User: What surface does this 63-residue minibinder cover on its target, dTDP-4-keto-6-deoxy-D-glucose epimerase from Nocardiaceae?

Target: MRIRELAISGAWEFVPQLHGDSRGYFAEQFKVSEFERAVGRPFDLRQVNTSTSAAGVLRGIHYTEDPPGQAKYVTCLRGAFLDVVVDLRPNSPTFGQWDSVIIDGTQRNSVFVAEGLGHALLSLADDSTTTYLCSLEYTPEFDRDLDAFDPDLGIDWPTTDLDGNPLTYIRSAKDQVAPSFRDTFHLSATDH

Starting binder: MKRLTPEQEREFFEFLREYMEERGLKNYSHFTFVRFLREKYPGSEEIDVEELWERFREFFRSL

The predicted pose of the binder on its target:
């Protein structure tokens, strides 16, 4: 398994080895020993989710109030996503910065997102499917959102899929009305 | 201060480029850009940030 930390501390890419033959392939998607060796702590698995999305569906930015926080281990099983991580930890040297990874069903790669980070997925193909491990069961009183198109974050969302076809963004009503980065962190227009 | 001098602008953009390279960043947030501008150049509150930001975006694309 190939493992690297992203530019934002606490976010990691995991790329499994695929064992293929004429029948298809096998992959070890998550190994406790590999995760603990790389990240330096156990993953406290509490819930597993699956989602399927049409091309252009944008989910996020989502985060959990920390404490308690929620860590995620997000795998693409089919199709492709742009997986975006945002540093929402006010005391972090990279607060307000973002990074991204393409996750797809061919690589079967995963992104680990530590507690305190924001997360978003833009589907790059119809029937794109994730499964993700969560360190906290569904706890809606701690669920938080940020506007994915916030100008202060400045996330550079692609306007085309991987083949160059145009995307039309599709967002839930909740995500469309998500608060700004400045309002959420009580930043004035002159704070920086 | 109403604008950076050409030397200050070059120094600032090179600082950002080096910061990005050290971290493997291929993207940069507007928030972080303004934060570093304010930290590196006290009194820069009167600078046209949007004009400078667009010049940075062009500089970065040329790399």
């Amino acid at each position: 398994m190939r493992i690297r930390e992203l530019a934002i501390s606490g976010a990691w890419e995991f790329v499994p080895q695929l064992h293929g033959d004429s029948r298809g392939y096998f992959a070890e998607q998550f190994k406790v020993s590999e995760f603990e060796r790389a990240v330096g702590r156990p993953f406290d698995l509490r819930q597993v989710n699956t989602s399927t999305s049409a091309a252009g569906v944008l989910r996020g930015i989502h985060y959990t109030e920390d404490p308690p926080g929620q860590a995620k281990y997000v795998t693409c099983l089919r199709g492709a996503f742009l997986d975006v991580v945002v540093d929402l930890r006010p005391n972090s040297p990279t607060f307000g910065q973002w990074d991204s990874v393409i996750i797809d069903g061919t690589q079967r790669n995963s992104v680990f997102v530590a507690e305190g980070l924001g997360h978003a997925l833009l589907s790059l193909a119809d029937d794109s499917t994730t499964t993700y491990l969560c360190s906290l069961e569904y706890t809606p009183e701690f669920d938080r959102d940020l506007d994915a198109f916030d100008p202060d974050l400045g996330i550079d969302w692609p306007t085309t899929d991987l083949d160059g076809n145009p995307l039309t963004y599709i967002r839930s009503a909740k995500d469309q009305v998500a608060p700004s980065f400045r309002d959420t962190f009580h930043l004035s227009a002159t704070d920086h | 201060m109403k604008r950076l001098t050409p030397e200050q602008e070059r120094e600032f953009f090179e600082f950002l480029r080096e910061y990005m390279e050290e971290r493997g960043l291929k993207n940069y947030s507007h928030f972080t850009f303004v934060r570093f501008l304010r930290e590196k150049y006290p009194g820069s509150e009167e600078i046209d940030v949007e004009e400078l930001w667009e010049r940075f975006r062009e500089f970065f694309r040329s790399l």

Expert: The modelled site centres on a target strand running from Gly96 to Ser100 and the loop just before it, Pro93 to Phe95. Around these lie Phe181 in a helix and loop residues including Ala7, Asp152, Leu153, Asp156, Leu187 and His192. Every structure here, and every gain, loss or tie, is computed rather than measured.

Each design adds a mutation to the incumbent, the best design so far, and is compared with it. The first incumbent is the starting binder, which has no reliable placement on the target.

User: What does R35Y do in the binder's second helix?

Expert: Arg35 has no assignable contacts in the starting binder. The predicted effect of tyrosine is negative. This design cannot be placed reliably either, so no contact explains the cost of trading a flexible, charged side chain for an aromatic ring.

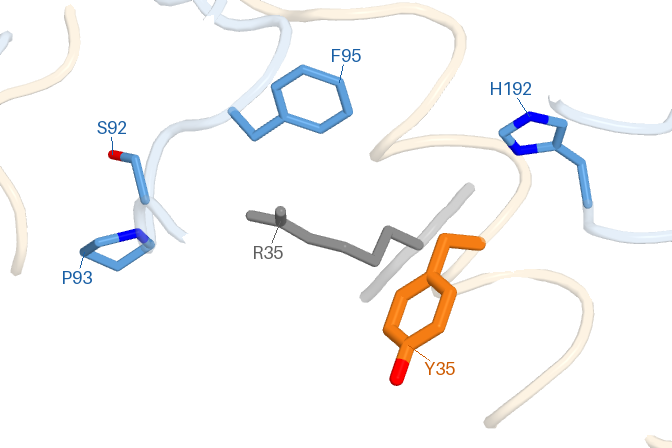
R35Y, with the old side chain in gray, the new one in orange, and target Ser92, Pro93, Phe95 and His192 in blue. Here and below, any dashes link polar atoms that lie close in one sampled model; the discussion ignores those that don't recur across predictions.

User: And N27L, in the loop before that helix?

Expert: The partners of binder Asn27 are likewise unknown at this stage. Leucine is expected to hurt, and the binder's position stays uncertain. Leucine is close to asparagine in size, so the missing polar amide may matter more than bulk.

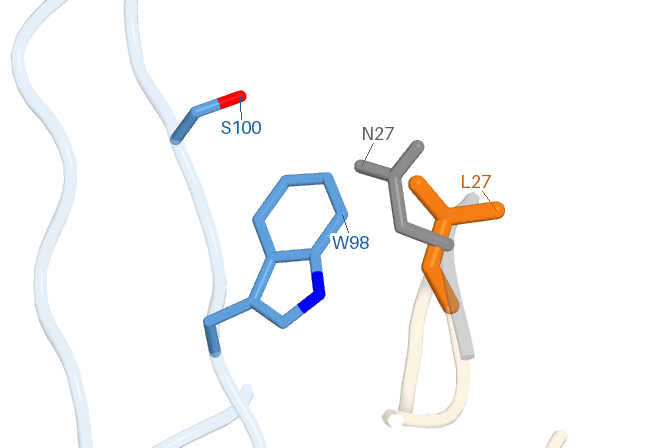
N27L, shown with target Trp98 and Ser100.

User: What about an aromatic ring there, with N27F?

Expert: This replaces the same asparagine, and the design is predicted to bind worse. No dependable arrangement emerges. Two different hydrophobic side chains falling short suggests that the loop prefers asparagine's polarity or the backbone shapes it allows.

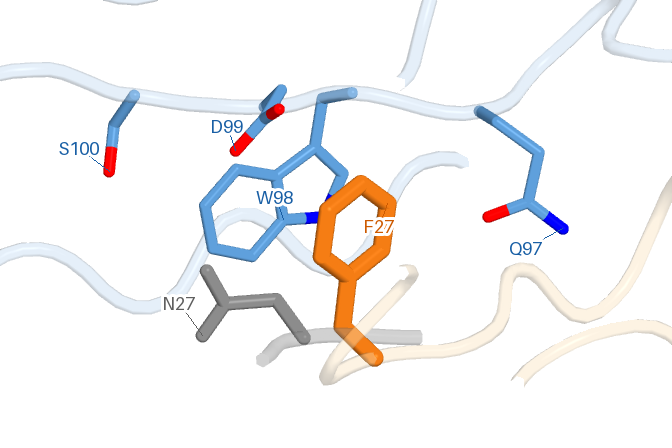
N27F, shown with target Gln97, Trp98, Asp99 and Ser100.

User: How does F31S fare in the second helix?

Expert: Binder Phe31 has no established partners in the starting design. Serine brings a predicted loss, with the docking still unresolved. Removing a large hydrophobic side chain plausibly leaves less surface to bury, although there are no contacts to confirm that.

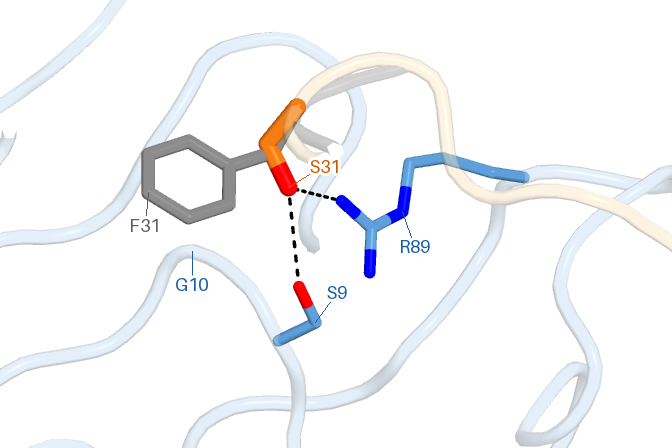
F31S, with the old binder laid onto the new pose and target Ser9, Gly10 and Arg89 drawn.

User: What happens with S29K in the loop?

Expert: What binder Ser29 touches is undetermined here. Lysine is expected to hurt, so the starting binder remains the incumbent. The variant also lacks a trustworthy placement, and it is only a guess that a long, charged side chain fits this loop poorly.

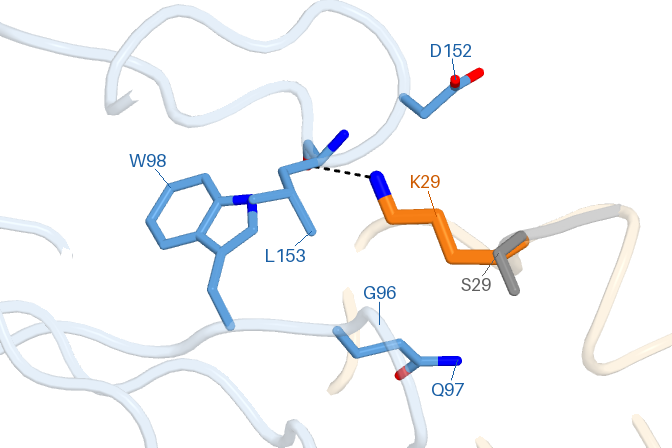
S29K, with the old binder laid onto the new pose beside target Gly96, Gln97, Trp98, Asp152 and Leu153.

User: And Y19F, in the first helix?

Expert: This removes the hydroxyl from binder Tyr19, whose contacts are unclear. Predicted binding is essentially unchanged, and the mutation is not carried forward. The variant does take a defined position, with Phe19 grazing target Pro93 and Thr94. Such marginal contact may be why the hydroxyl matters little.

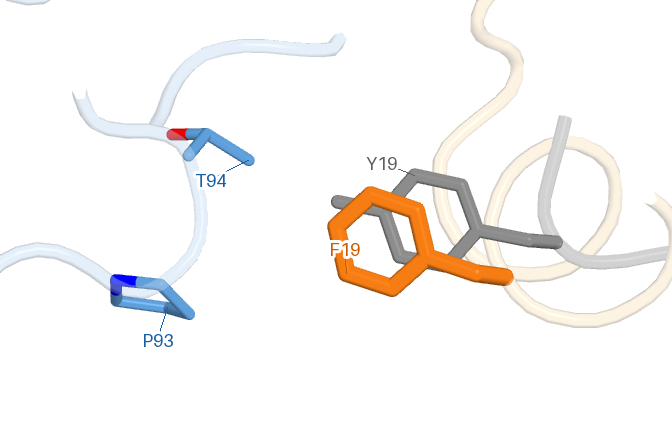
Y19F, shown with target Pro93 and Thr94.

User: What does Y28V do in the loop?

Expert: Binder Tyr28 has no contacts that can be trusted in the incumbent. Valine gives a large predicted gain, and this design becomes the incumbent. The binder now has a well-defined placement, yet Val28 only brushes target Gln97, too little to explain the result. Perhaps a smaller, beta-branched residue helps the loop lie extended along the target strand.

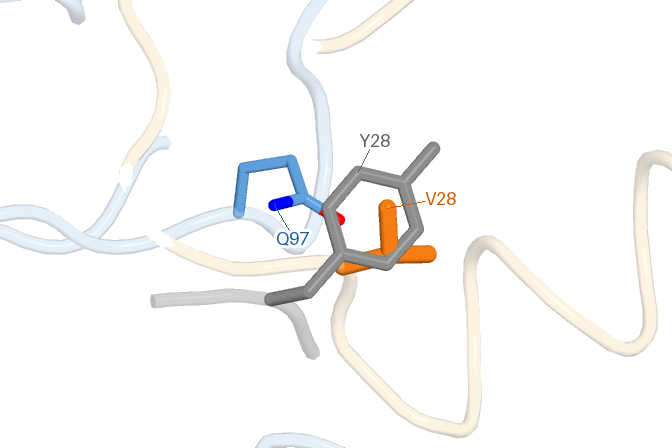
Y28V, shown with target Gln97.

User: With Val28 in place, what about L25R?

Expert: Leu25, in the binder's loop, rests against target Ala7 and Gln97. With arginine the design is predicted to bind far worse, and its placement becomes unreliable. Leucine probably supplies a compact nonpolar surface for the alanine's methyl group, which a long, charged side chain cannot reproduce.

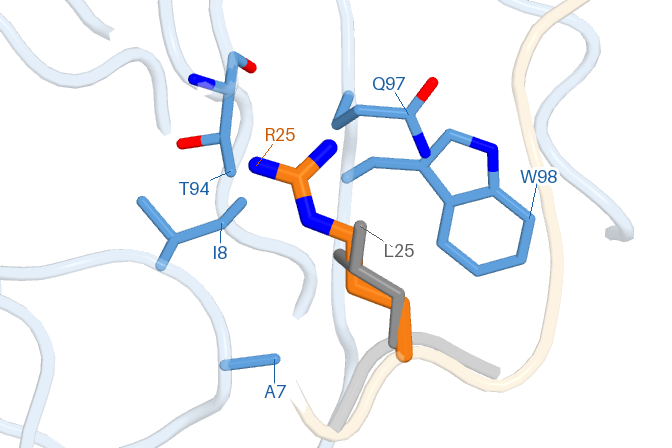
L25R, laid onto the earlier design's pose with target Ala7, Ile8, Thr94, Gln97 and Trp98.

User: And F60V, in the third helix?

Expert: Binder Phe60 makes no consistent contact with the target. The predicted effect is strongly positive, so the new incumbent carries both Y28V and F60V.

Val60 has no lasting target contact either, but the interface shifts elsewhere. Binder Leu25 gains packing against target Asp99. Binder Ser29 loses a hydrogen bond to target Gln97 and gains packing against it, while binder Thr32 stops packing on that glutamine. The smaller side chain may let the helices settle differently and so adjust how the loop meets the target.

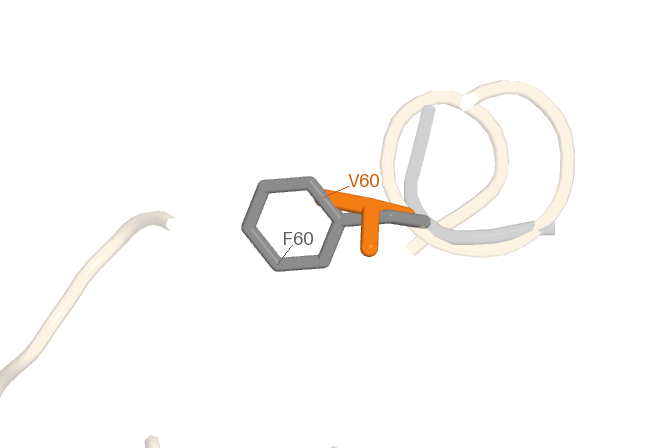
F60V, with the old binder laid onto the new pose and no target residue close enough to draw.

User: What does F31R do to this incumbent?

Expert: Binder Phe31 nestles among target Phe95, Gly96, Asp152, Phe181, Leu187 and His192, and its backbone hydrogen-bonds to that of Asp152. Arginine causes a large predicted loss and leaves no dependable binding arrangement. Although it could in principle pair with the aspartate, this pocket is largely nonpolar, and burying a charge in place of the ring is probably costly.

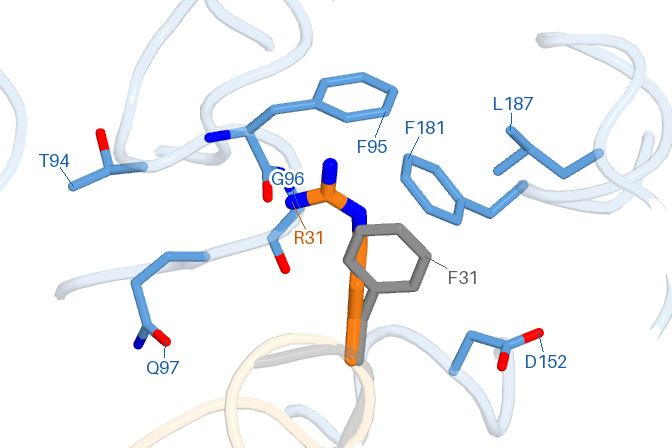
F31R, laid onto the earlier design's pose with target residues including Phe95, Asp152, Phe181 and Leu187.

User: How does L25R fare now that Val60 is present?

Expert: Binder Leu25 now lies against target Asp99 as well as Ala7 and Gln97. Arginine is again expected to hurt badly, and the binder loses its defined position. The nearby aspartate apparently cannot compensate, which supports a need for nonpolar packing in both backgrounds.

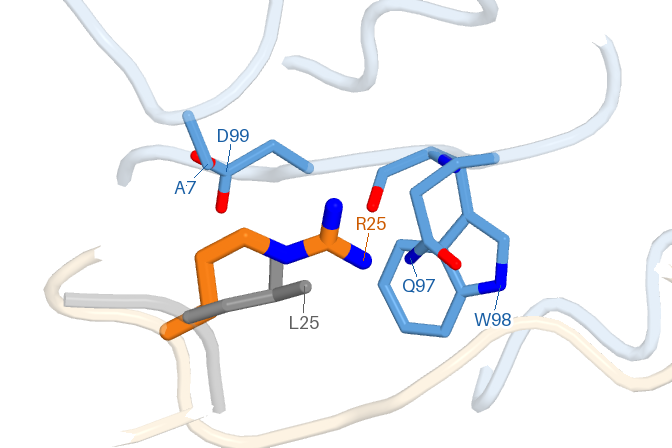
L25R, laid onto the earlier design's pose with target Ala7, Gln97, Trp98 and Asp99.

User: What about a larger ring in the first helix, with Y19W?

Expert: In the incumbent, binder Tyr19 just skims target Thr94. The tryptophan design is predicted to bind worse. Trp19 keeps no regular contact with the target. Since phenylalanine is neutral in the starting binder, a single ring may fit here more easily than the bulkier indole.

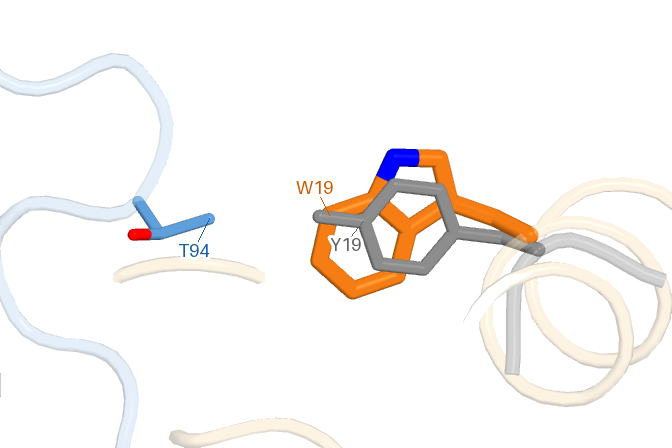
Y19W, shown with target Thr94.

User: And R38L, in the second helix?

Expert: Binder Arg38 has no persistent partner on the target. The predicted effect is neutral, and the incumbent keeps its arginine. Leu38 makes glancing contact with target His192, suggesting a position on the rim where neither charge nor hydrophobicity contributes much.

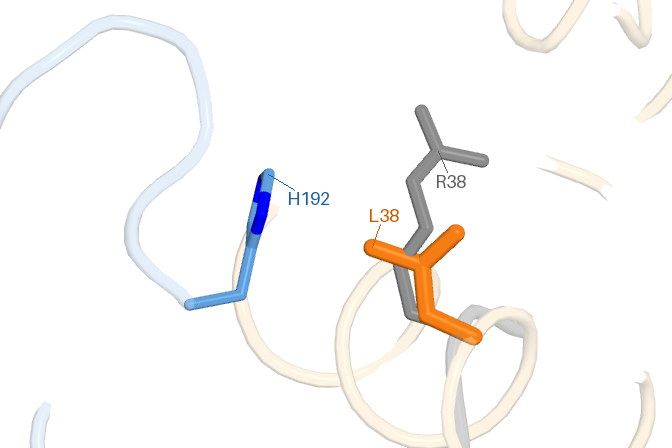
R38L, shown with target His192.

User: What happens with N27V?

Expert: Binder Asn27 now packs against target Trp98 and uses its backbone to hydrogen-bond to target Gln97. Valine produces a large predicted loss, with no clear placement. A backbone bond can still depend on the side chain, because asparagine permits turns that many residues disfavor. That reading, or a need for polarity, also fits leucine and phenylalanine at this position.

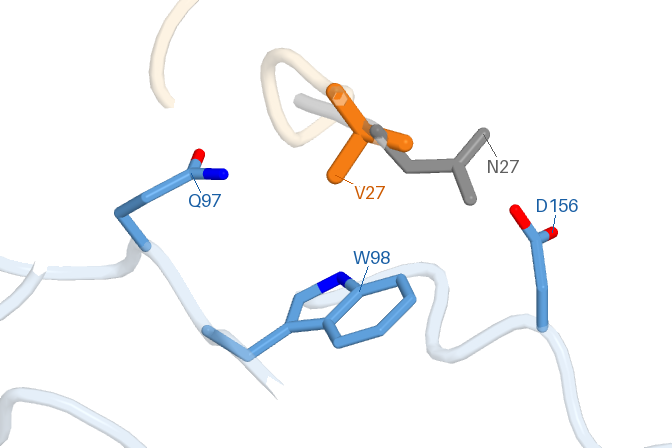
N27V, shown with target Gln97, Trp98 and Asp156.

User: How about reversing a charge in the first helix, with R23D?

Expert: Binder Arg23 has only a light contact with target Ala7. The predicted effect is strongly negative, and the variant's position on the target is uncertain. That small contact does not explain so much. Aspartate may destabilize the helix, or be repelled by an acidic target surface that includes Asp99.

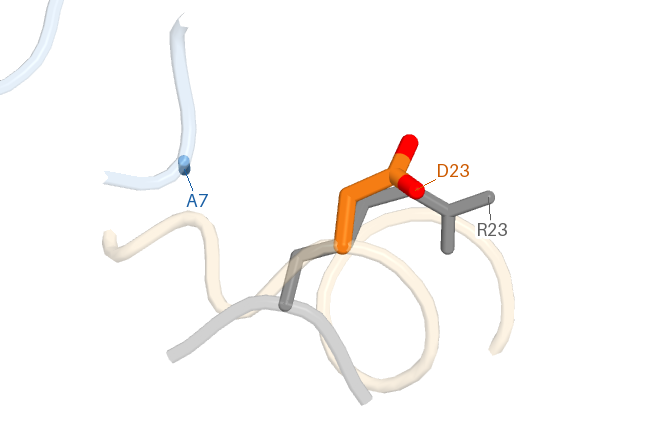
R23D, shown with target Ala7.

User: And S29L?

Expert: Binder Ser29 hydrogen-bonds to the backbone of target Gly96, bonds through its own backbone to target Gln97, and sits against Gln97 and Leu153. The leucine design is predicted to bind much worse and cannot be positioned reliably. Leucine lacks the hydroxyl and probably crowds a tight space, which could also account for the result with lysine.

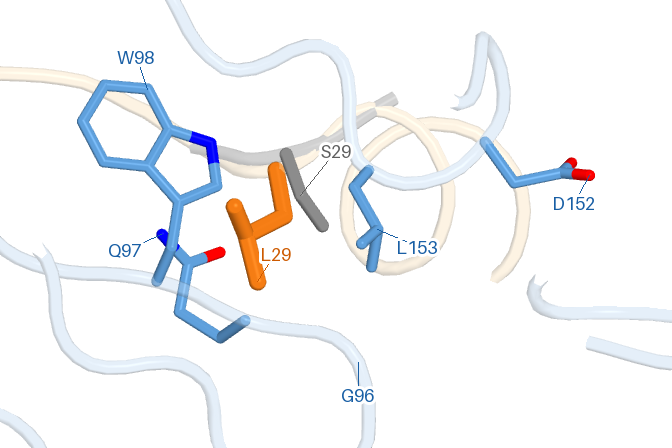
S29L, laid onto the earlier design's pose with target Gly96, Gln97, Trp98, Asp152 and Leu153.

User: Which design ranks best overall?

Expert: The incumbent with Y28V and F60V does. It is predicted to bind far better than the starting binder, and its interface is modelled with confidence.

Its sequence: MKRLTPEQEREFFEFLREYMEERGLKNVSHFTFVRFLREKYPGSEEIDVEELWERFREFVRSL

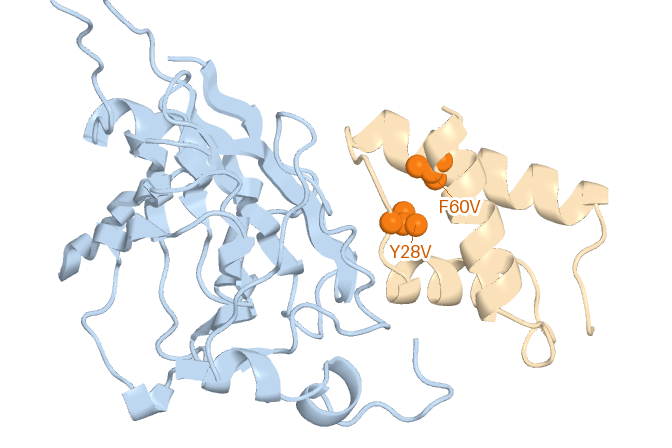
The whole complex, with the target in pale blue, the binder in pale orange and the side chains changed by Y28V and F60V as orange spheres.

User: So what does this target want from a binder?

Expert: The predictions favor a loop fitted closely to the target strand around Gln97. On the binder, that means nonpolar Leu25, polar Asn27 and small, hydrogen-bonding Ser29, followed by aromatic Phe31 in the pocket lined by target Phe95, Phe181 and Leu187.

Binder Arg35, preferred over tyrosine, hydrogen-bonds to the backbone of target Pro93 and Phe95. Other modelled contacts are untested by mutation: binder His30 shares a backbone hydrogen bond with target Asp152, binder Thr32 hydrogen-bonds to target Gln97, binder Val34 leans on target His192, and binder Arg57 forms a salt bridge with target Asp156.

The predictions also favor valine over the original aromatics at binder positions 28 and 60, despite little or no direct contact. They disfavor arginine at 25 or 31, serine at 31, hydrophobic replacements at 27, long or bulky side chains at 29, tryptophan at 19 and aspartate at 23.